# Mutations in a nanobody modeled against a cupin domain-containing protein

The target was a cupin domain-containing protein from Nocardiaceae.

Target sequence: MHTISAHQLPIVLQDGEFELRMREEGDMIVNFVKMPAGANFVEPFSHLDGGRCQCPHYGYVLKGRIYTDSEAGRQTYNAGDVFYWAPGHVPGAIDDSEYVDFAPKAEFLELIDGVRKAMGG

Starting nanobody, numbered sequentially along its chain: QVQLVESGGGLVQPGGSLRLSCAASGFTISKYLMIWVRQAPGKGPEWIAYIPFDIAIIRDDSTKGRFTISRDNAKNTLYLQMTSLKPEDTALYYCARRTFINPGSSYRGPGTQVTVSS

This is the structural model for those sequences.
Amino acid sequence: MHTISAHQLPIVLQDGEFELRMREEGDMIVNFVKMPAGANFVEPFSHLDGGRCQCPHYGYVLKGRIYTDSEAGRQTYNAGDVFYWAPGHVPGAIDDSEYVDFAPKAEFLELIDGVRKAMGG
Amino acid sequence: QVQLVESGGGLVQPGGSLRLSCAASGFTISKYLMIWVRQAPGKGPEWIAYIPFDIAIIRDDSTKGRFTISRDNAKNTLYLQMTSLKPEDTALYYCARRTFINPGSSYRGPGTQVTVSS
């Protein structure tokens, strides 16, 4: 039994005001995400099949307002919402936002490999 | 205000070396994805190298092993060390702060000309 607090984790990806902190926890990855208004994952996911994340995410919006784009259109999420992001999503932030999410480790590591490839352009 | 100013270009013979500098002001380069881009006449821009944090990555296979990207965080300056230069390396070289996830604008400098000719 233990806790995971965002402020105790190092930033593993930073782009200006965007910050990602993550921790492996068994078969899951726990992600703490700080997203400035207007940030999105379109470019980070550009090397993925279809340009979308295929990793399912469960999470909770801590602050602000975020969205996902998918074949089904856009859905928005407010602070206090618990969410499920099915495969085929691209997240973004409407307001300065913070959220935590939980993803299966194997699928998430594959996603991160694609994000690292897109970082090079 | 964000500014990027490149220097160190010039005329060099094939096989020669140059070190390009990119002095940044108005922001901290260690917090952003910084890149070197070159543009040759009649070609589109070509990303040569990038450095997201402390990891230097050379993108283009044709320059791998010949070009090295680095930065000095204390001087807020990005560098591109070029060796074994070839005529096909002739281009305008500029540094840029790109957006990846962060919204904001991308910024680039005016560039410095590198000409490799006998």
């Amino acid at each position: 039994m233990h806790t995971i607090s965002a402020h105790q984790l190092p930033i593993v990806l930073q782009d200006g005001e965007f910050e990602l902190r993550m921790r492996e926890e068994g078969d899951m990855i726990v992600n703490f995400v700080k997203m400035p208004a207007g940030a999105n994952f379109v470019e980070p996911f550009s090397h993925l099949d279809g340009g979308r994340c295929q990793c399912p995410h469960y999470g909770y919006v801590l602050k602000g307002r975020i969205y996902t784009d998918s074949e089904a259109g856009r859905q928005t999420y407010n602070a206090g919402d618990v969410f499920y992001w099915a495969p085929g999503h691209v997240p973004g932030a409407i307001d300065d936002s913070e959220y935590v999410d939980f993803a299966p480790k194997a699928e998430f590591l594959e996603l991160i490999d694609g994000v690292r490839k897109a970082m090079g352009g | 205000q964000v500014q990027l100013v490149e220097s160190g270009g010039g005329l060099v013979q094939p096989g020669g070396s140059l070190r390009l500098s990119c002095a940044a002001s108005g922001f901290t380069i260690s917090k952003y994805l910084m890149i070197w881009v070159r543009q040759a006449p009649g070609k589109g821009p070509e990303w040569i190298a990038y450095i997201p944090f402390d990891i230097a990555i050379i993108r283009d296979d044709s320059t791998k092993g010949r070009f090295t990207i680095s930065r000095d965080n204390a001087k807020n300056t990005l560098y591109l060390q070029m060796t074994s230069l070839k005529p096909e390396d002739t281009a305008l070289y500029y540094c840029a702060r790109r957006t990846f996830i962060n919204p904001g604008s991308s910024y680039r400098g005016p560039g410095t000309q590198v000409t490799v000719s006998s």

All structures and effects on binding were computed, and none was tested by experiment.

## Round 1: Tyr32Ser + Thr99Asn + Asn102Lys

In the starting nanobody, Tyr32 of CDR1 rested on target Gly16. In CDR3, Thr99 grazed target Asp15 and Glu43, while Asn102 lay against Asp15 and hydrogen-bonded to it through the backbone. Tyr32Ser + Thr99Asn + Asn102Lys was strongly disfavored by the calculation. No reliable complex emerged, and the loss could not be assigned to any one mutation.

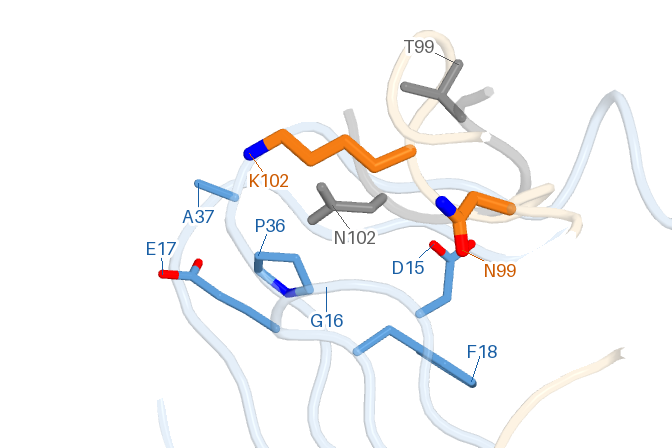
Asn102Lys and Thr99Asn, with old side chains in gray and new ones in orange, near target Asp15, Gly16 and Glu17 in blue. These views use one predicted model apiece and draw its polar contacts as dashes; the discussion ignores those that don't recur across predictions.

## Round 2: Arg98Gly

Arg98Gly removed a CDR3 side chain that formed a salt bridge with target Glu43 and a hydrogen bond to the backbone of target Met119. The mutation was predicted to weaken binding greatly. The variant could not be placed with confidence, probably because glycine supplied neither interaction and may also have loosened the loop.

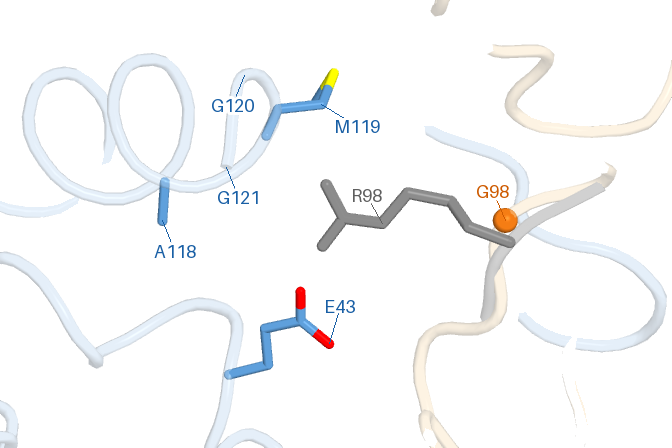
Arg98Gly, superimposed on the parent's pose, with target Glu43 and Met119.

## Round 3: Tyr50Glu + Phe100Tyr

Tyr50 in CDR2 lay against target Met119 and Gly120, and Phe100 in CDR3 contacted target Glu43, Pro44, Val115, Ala118 and Met119. With Tyr50Glu + Phe100Tyr, the nanobody underperformed in silico. Its new contacts were uncertain, but both mutations brought polar groups toward a largely nonpolar surface, where shedding their water could have been costly.

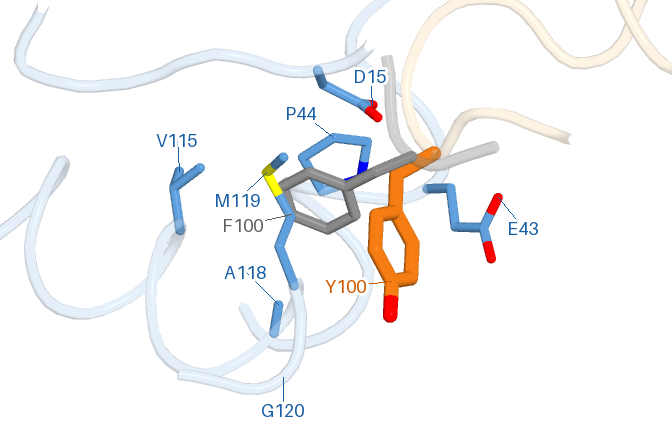
Phe100Tyr among target Glu43, Pro44, Val115, Ala118 and Met119.

## Round 4: Tyr32Phe + Phe53Leu + Phe100Asp

Tyr32Phe + Phe53Leu + Phe100Asp altered an aromatic residue in each CDR: Tyr32 on target Gly16, Phe53 on target Leu13 and Gln14, and Phe100 beside target Met119. By the model, this variant was far less likely to bind. It had no dependable pose. A carboxylate at position 100, close to target Asp15 and Glu43, was a plausible cause, although it was not tested alone.

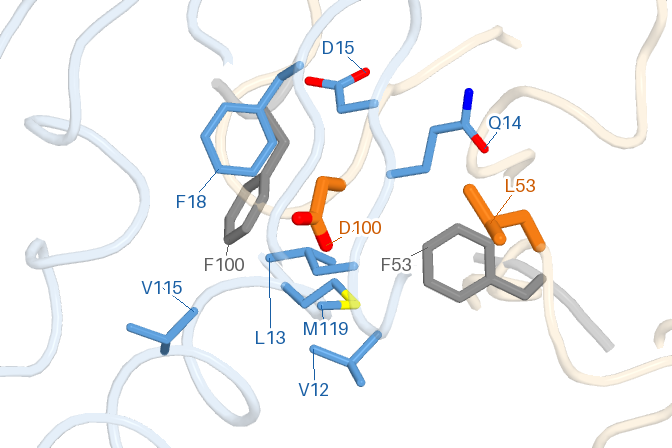
Phe100Asp and Phe53Leu, overlaid on the parent's pose, with target Leu13, Gln14, Asp15 and Met119.

## Round 5: Ile101Trp

Ile101Trp enlarged a CDR3 residue that nestled against target Phe18, Phe41 and Pro44 while its backbone bonded to target Asp15 and Asn40. The change was expected to reduce affinity sharply. No convincing arrangement was found, suggesting that the indole was too bulky to fit this hydrophobic site with the backbone bonds intact.

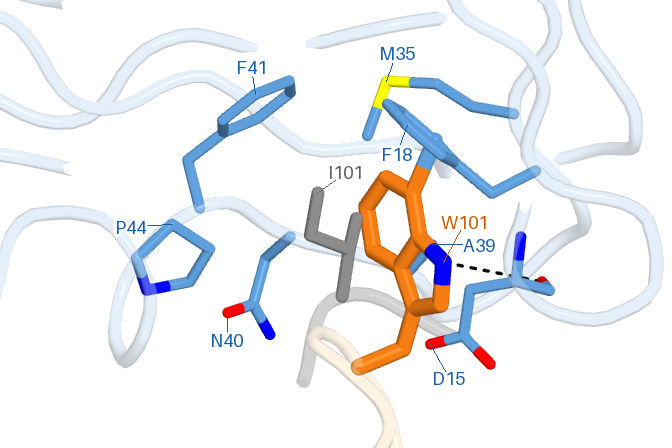
Ile101Trp with target Phe18, Asn40, Phe41 and Pro44.

## Round 6: Asn102Tyr + Pro103Phe

Asn102Tyr + Pro103Phe put aromatic rings into CDR3 where Asn102 had met target Asp15 and Pro103 had covered target Gly38 and Ala39. The pair underperformed badly in silico. The interface was left unresolved; crowding and the loss of proline's rigidity were both possible reasons.

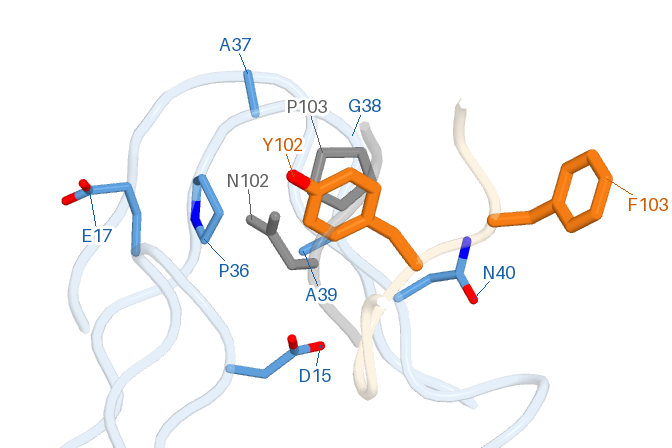
Asn102Tyr + Pro103Phe, placed on the parent's pose, near target Asp15, Gly38 and Ala39.

## Round 7: Asn102Gln

Asn102Gln added a methylene group to the CDR3 amide that sat against target Asp15. The calculation favored this mutation, and the variant became the parent sequence. Gln102 kept its backbone bond to Asp15, touched target Gly16 and Pro36, and hydrogen-bonded to the backbone of target Glu17. The extra length apparently let the same neutral amide reach partners that asparagine could not.

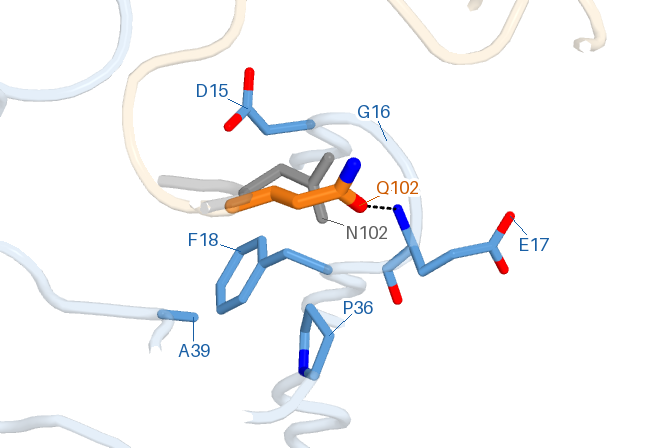
Asn102Gln with target Asp15, Gly16, Glu17 and Pro36.

## Round 8: Pro52Asn + Ile55Gly

Pro52Asn + Ile55Gly changed CDR2, where Pro52 made no persistent contact in the current parent and Ile55 leaned on target Val12. The pair was predicted to strengthen binding substantially and was carried forward.

Asn52 hydrogen-bonded to the backbone of target Met119, whereas Gly55 had no stable contact. Nearby, binder Tyr50 gained a bond to the backbone of target Gly120, and CDR3 packing shifted around target Asp15 and Glu43. Polar side chains probably suited the accessible backbone at the end of the target chain, and glycine may have helped the loop adjust, but the contributions were not separated.

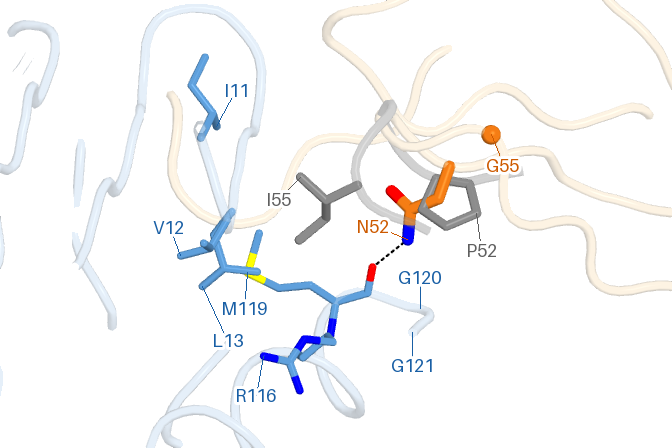
Pro52Asn + Ile55Gly with target Val12, Met119 and Gly120.

## Round 9: Thr99Asp + Gln102Asp

Thr99Asp + Gln102Asp introduced acids into CDR3. Thr99 had only brushed target Asp15 and Glu43, while Gln102 had engaged target Asp15, Gly16, Glu17 and Pro36. The model rated the variant much less likely to bind. It yielded no trustworthy complex, consistent with repulsion from an already acidic stretch of the target.

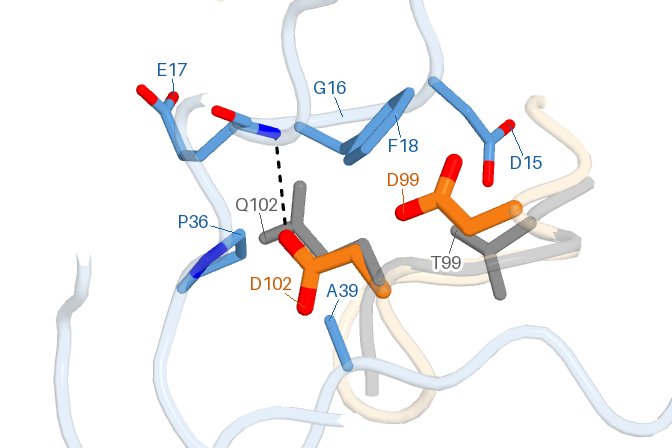
Thr99Asp + Gln102Asp beside target Asp15, Glu17 and Pro36.

## Round 10: Ile58Val + Ile101Leu + Ser105Arg

Of the residues replaced in Ile58Val + Ile101Leu + Ser105Arg, only Ile101 was central, contacting target Phe18, Phe41, Pro44 and Met119. Ile58 in CDR2 skimmed target Gly120, and Ser105 in CDR3 had no regular partner. The combination outperformed the parent sequence in silico and replaced it.

Leu101 retained the hydrophobic contacts and backbone bonds, and added packing against target Asp15 and Asn40. Binder Gln102 now bonded to the backbone of Asp15, giving up its own backbone bond and its packing on Asp15 and Gly16. Val58 and Arg105 remained peripheral. Leucine's branching may have fitted the site better, although arginine could also have helped through long-range attraction to the acidic surface.

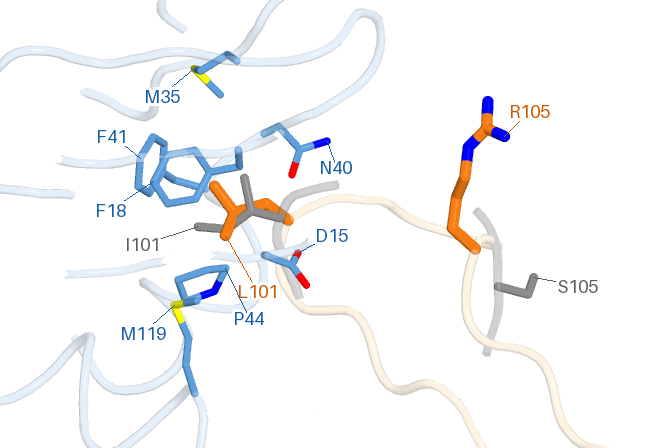
Ile101Leu and Ser105Arg with target Asp15, Phe18, Asn40, Phe41 and Pro44.

## Round 11: Phe53Glu

Phe53Glu replaced the CDR2 ring that lay across target Val12, Leu13 and Gln14. It was expected to reduce affinity. Glu53 kept only the Gln14 contact and brought its charge close to target Asp15, while the bond from binder Asn52 moved from target Met119 to Gly120. Lost hydrophobic packing and charge repulsion probably both contributed.

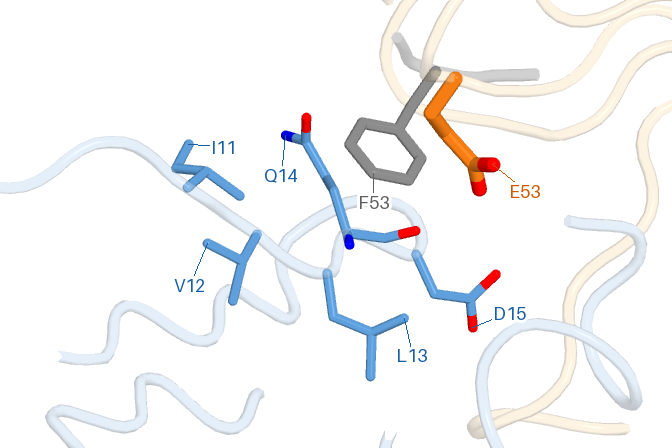
Phe53Glu alongside target Val12, Leu13, Gln14 and Asp15.

## Round 12: Phe53Tyr + Pro103Lys

Phe53Tyr + Pro103Lys added a hydroxyl to the same ring and replaced a CDR3 proline that now only grazed target Gly38 and Asn40. The variant was disfavored by the calculation. Tyr53 preserved the packing and added a hydrogen bond to the backbone of target Val12, while Lys103 made no lasting contact. These contacts did not explain the result; proline may have mattered for loop shape.

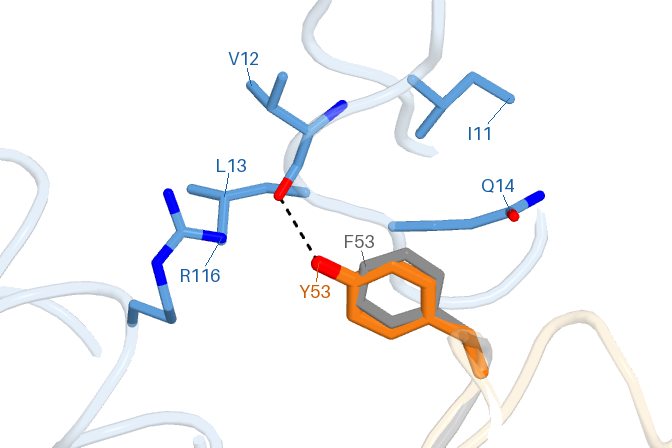
Phe53Tyr with target Val12, Leu13 and Gln14.

## Round 13: Asn52Pro + Leu101Phe + Gln102Met

Binder Asn52 and Gln102 bonded to the target backbone at Met119 and Asp15, respectively, and Leu101 occupied the site lined by target Phe18 and Phe41. Asn52Pro + Leu101Phe + Gln102Met was predicted to weaken binding markedly. Phe101 kept most of leucine's contacts, but Pro52 disengaged, and Met102 lay against target Asp15 and Pro36 without a hydrogen bond. Binder Phe53 also lost target Val12. Removal of the amides was a likely cause, though strain from the larger ring could not be excluded.

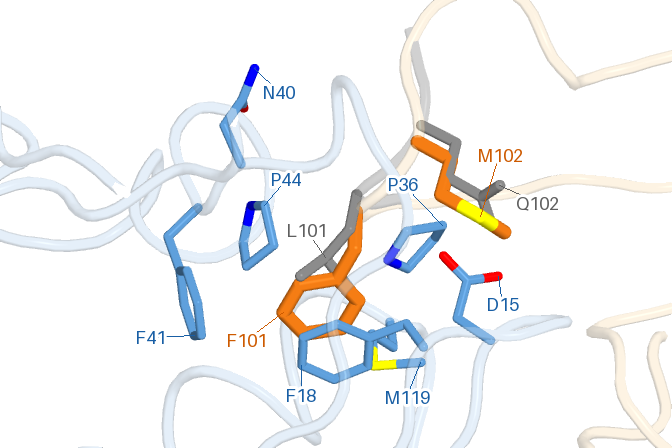
Leu101Phe and Gln102Met with target Asp15, Phe18, Pro36 and Phe41.

## Round 14: Tyr50Glu + Phe100Leu + Leu101Ile

Tyr50Glu + Phe100Leu + Leu101Ile restored isoleucine at the hydrophobic site and replaced both Tyr50, bonded to target Gly120, and Phe100, resting on target Asp15 and Met119. The calculation heavily disfavored it. Glu50 scarcely reached Gly120, and binder Arg98 lost its salt bridge to target Glu43. Leu100 and Ile101 kept their backbone bonds, and binder Thr99 gained a bond to Asp15, but this apparently did not offset the losses.

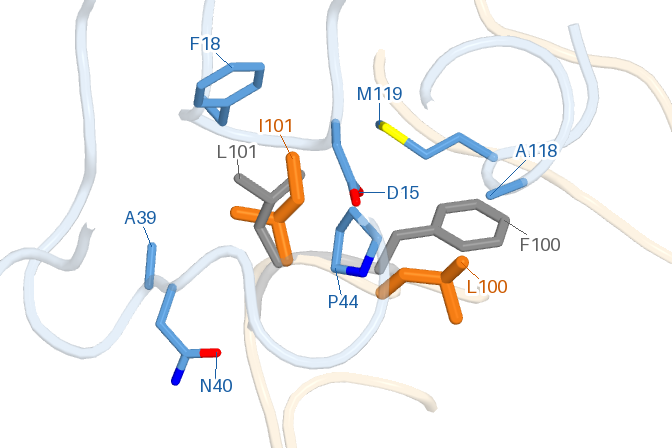
Leu101Ile and Phe100Leu near target Asp15, Phe18, Pro44 and Met119.

## Round 15: Tyr32Phe + Arg98Ser + Leu101Glu

In the parent sequence, Tyr32 touched target Gly16, Arg98 paired with target Glu43, and Leu101 sat against target Phe18 and Phe41. Tyr32Phe + Arg98Ser + Leu101Glu made binding far less likely, by the model. No credible pose remained. The variant probably suffered both from losing the salt bridge and from presenting an acid to a hydrophobic site.

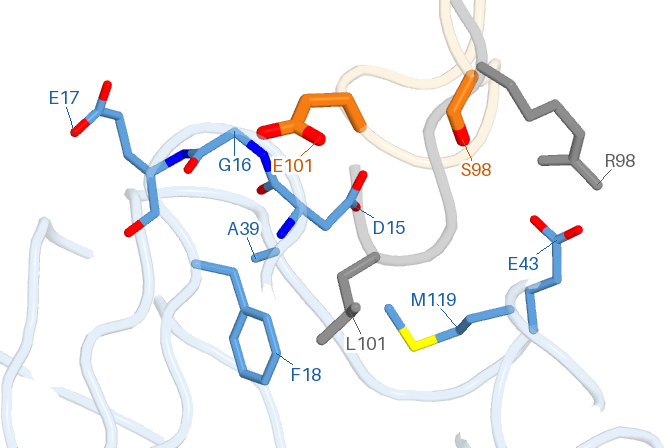
Leu101Glu and Arg98Ser, superimposed on the parent's pose, with target Asp15, Phe18 and Glu43.

## Round 16: Ser30Arg + Leu101Asp + Pro103Ala

Ser30Arg + Leu101Asp + Pro103Ala changed the closely packed Leu101 along with marginal residues: Ser30 of CDR1, near target Gln14, and Pro103, near target Gly38 and Asn40. A large reduction in affinity was expected. The complex could not be modeled reliably. Aspartate was the main suspect, being short and charged at a site that was nonpolar and bordered by target Asp15.

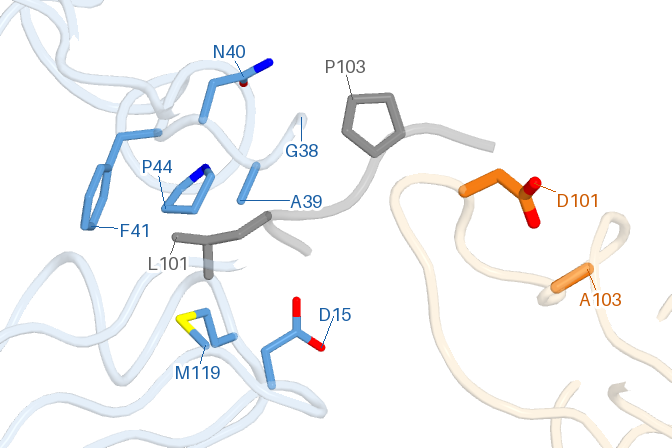
Leu101Asp and Pro103Ala, overlaid on the parent's pose, with target Asp15, Gly38, Asn40 and Phe41.

## Round 17: Tyr32Ser

Tyr32Ser, this time alone, removed the CDR1 ring that covered target Gly16. The variant underperformed in silico. Ser32 made only glancing contact with that glycine. Because glycine leaves its backbone exposed, a broad ring probably offered a surface that a small polar side chain could not match.

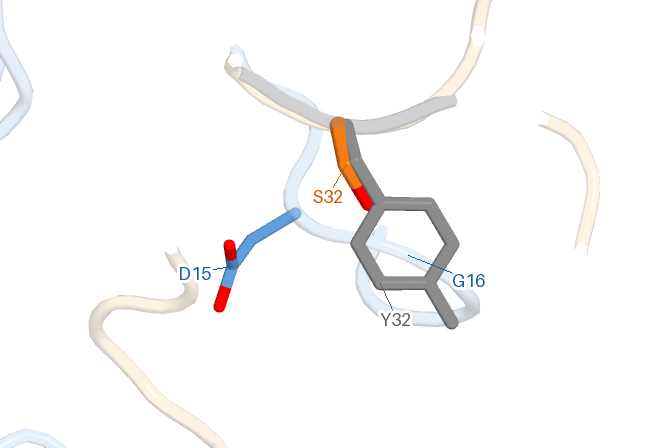
Tyr32Ser beside target Asp15 and Gly16.

## Round 18: Tyr50Val

Tyr50Val shortened the CDR2 residue that lay on target Gly120 and hydrogen-bonded to its backbone. Weaker binding was predicted. Val50 had no consistent contact, and binder Asn52 lost its bond to target Met119. Tyrosine thus seemed to supply both the reach to the target's C-terminal end and support for a neighboring interaction.

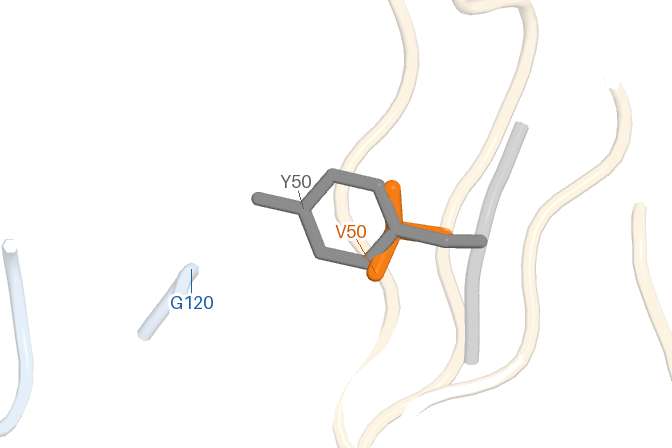
Tyr50Val with target Gly120.

## Round 19: Tyr32Leu + Gln102Tyr + Pro103Gly

Tyr32Leu + Gln102Tyr + Pro103Gly replaced the ring on target Gly16, the amide contacting target Asp15 and Pro36, and the proline near target Gly38. The variant was strongly disfavored by the calculation. Its placement was too uncertain to define contacts. As in round 6, tyrosine at 102 together with loss of the proline may have distorted CDR3.

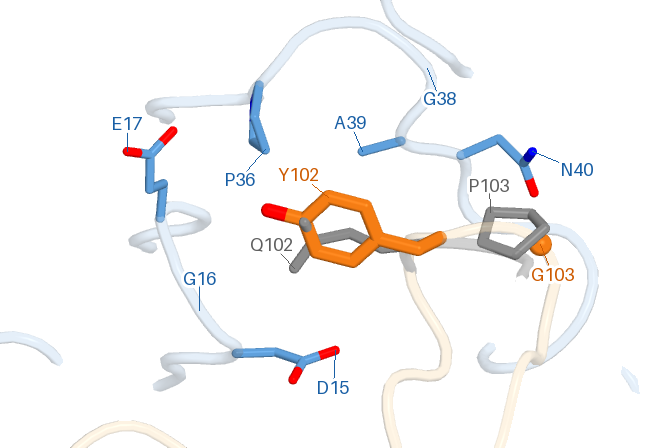
Gln102Tyr and Pro103Gly with target Asp15, Pro36, Gly38 and Asn40.

## The resulting design and the target's preferences

The best design carried Pro52Asn + Ile55Gly + Ile58Val + Ile101Leu + Asn102Gln + Ser105Arg, from rounds 7, 8 and 10. It had a confidently modeled interface and was predicted to bind far more strongly than the starting nanobody.

Final sequence: QVQLVESGGGLVQPGGSLRLSCAASGFTISKYLMIWVRQAPGKGPEWIAYINFDGAIVRDDSTKGRFTISRDNAKNTLYLQMTSLKPEDTALYYCARRTFLQPGRSYRGPGTQVTVSS

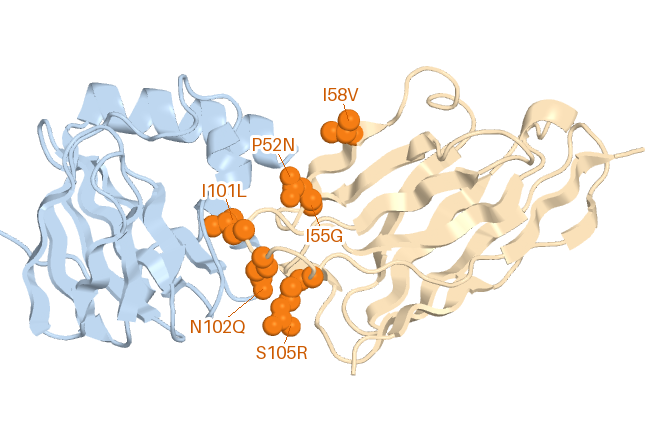
The final complex, with the target in pale blue, the nanobody in pale orange and side chains that differ from the start as orange spheres.

The predictions favored an interface centered on CDR3, whose backbone bonded to target Asp15 and Asn40. The preferred side chains were arginine at 98 opposite target Glu43, phenylalanine at 100 against target Met119, and a medium-sized aliphatic residue at 101 against target Phe18, Phe41 and Pro44. Glutamine at 102 provided a neutral amide long enough to reach the target backbone.

Around this core, the calculations favored aromatic rings at binder positions 32, 50 and 53, lying respectively on target Gly16, Gly120 and the strand from Val12 to Gln14. Binder Asn52, introduced with Gly55, bonded to the backbone of target Met119. Binder Lys31, which was never varied, bonded to target Gly16 and formed a salt bridge with target Glu17.

The predictions argued against acidic side chains at the interface, tryptophan at 101, and small replacements for binder Tyr32, Tyr50 or Arg98. Every variant lacking Pro103 was also disfavored, although that position was never changed alone.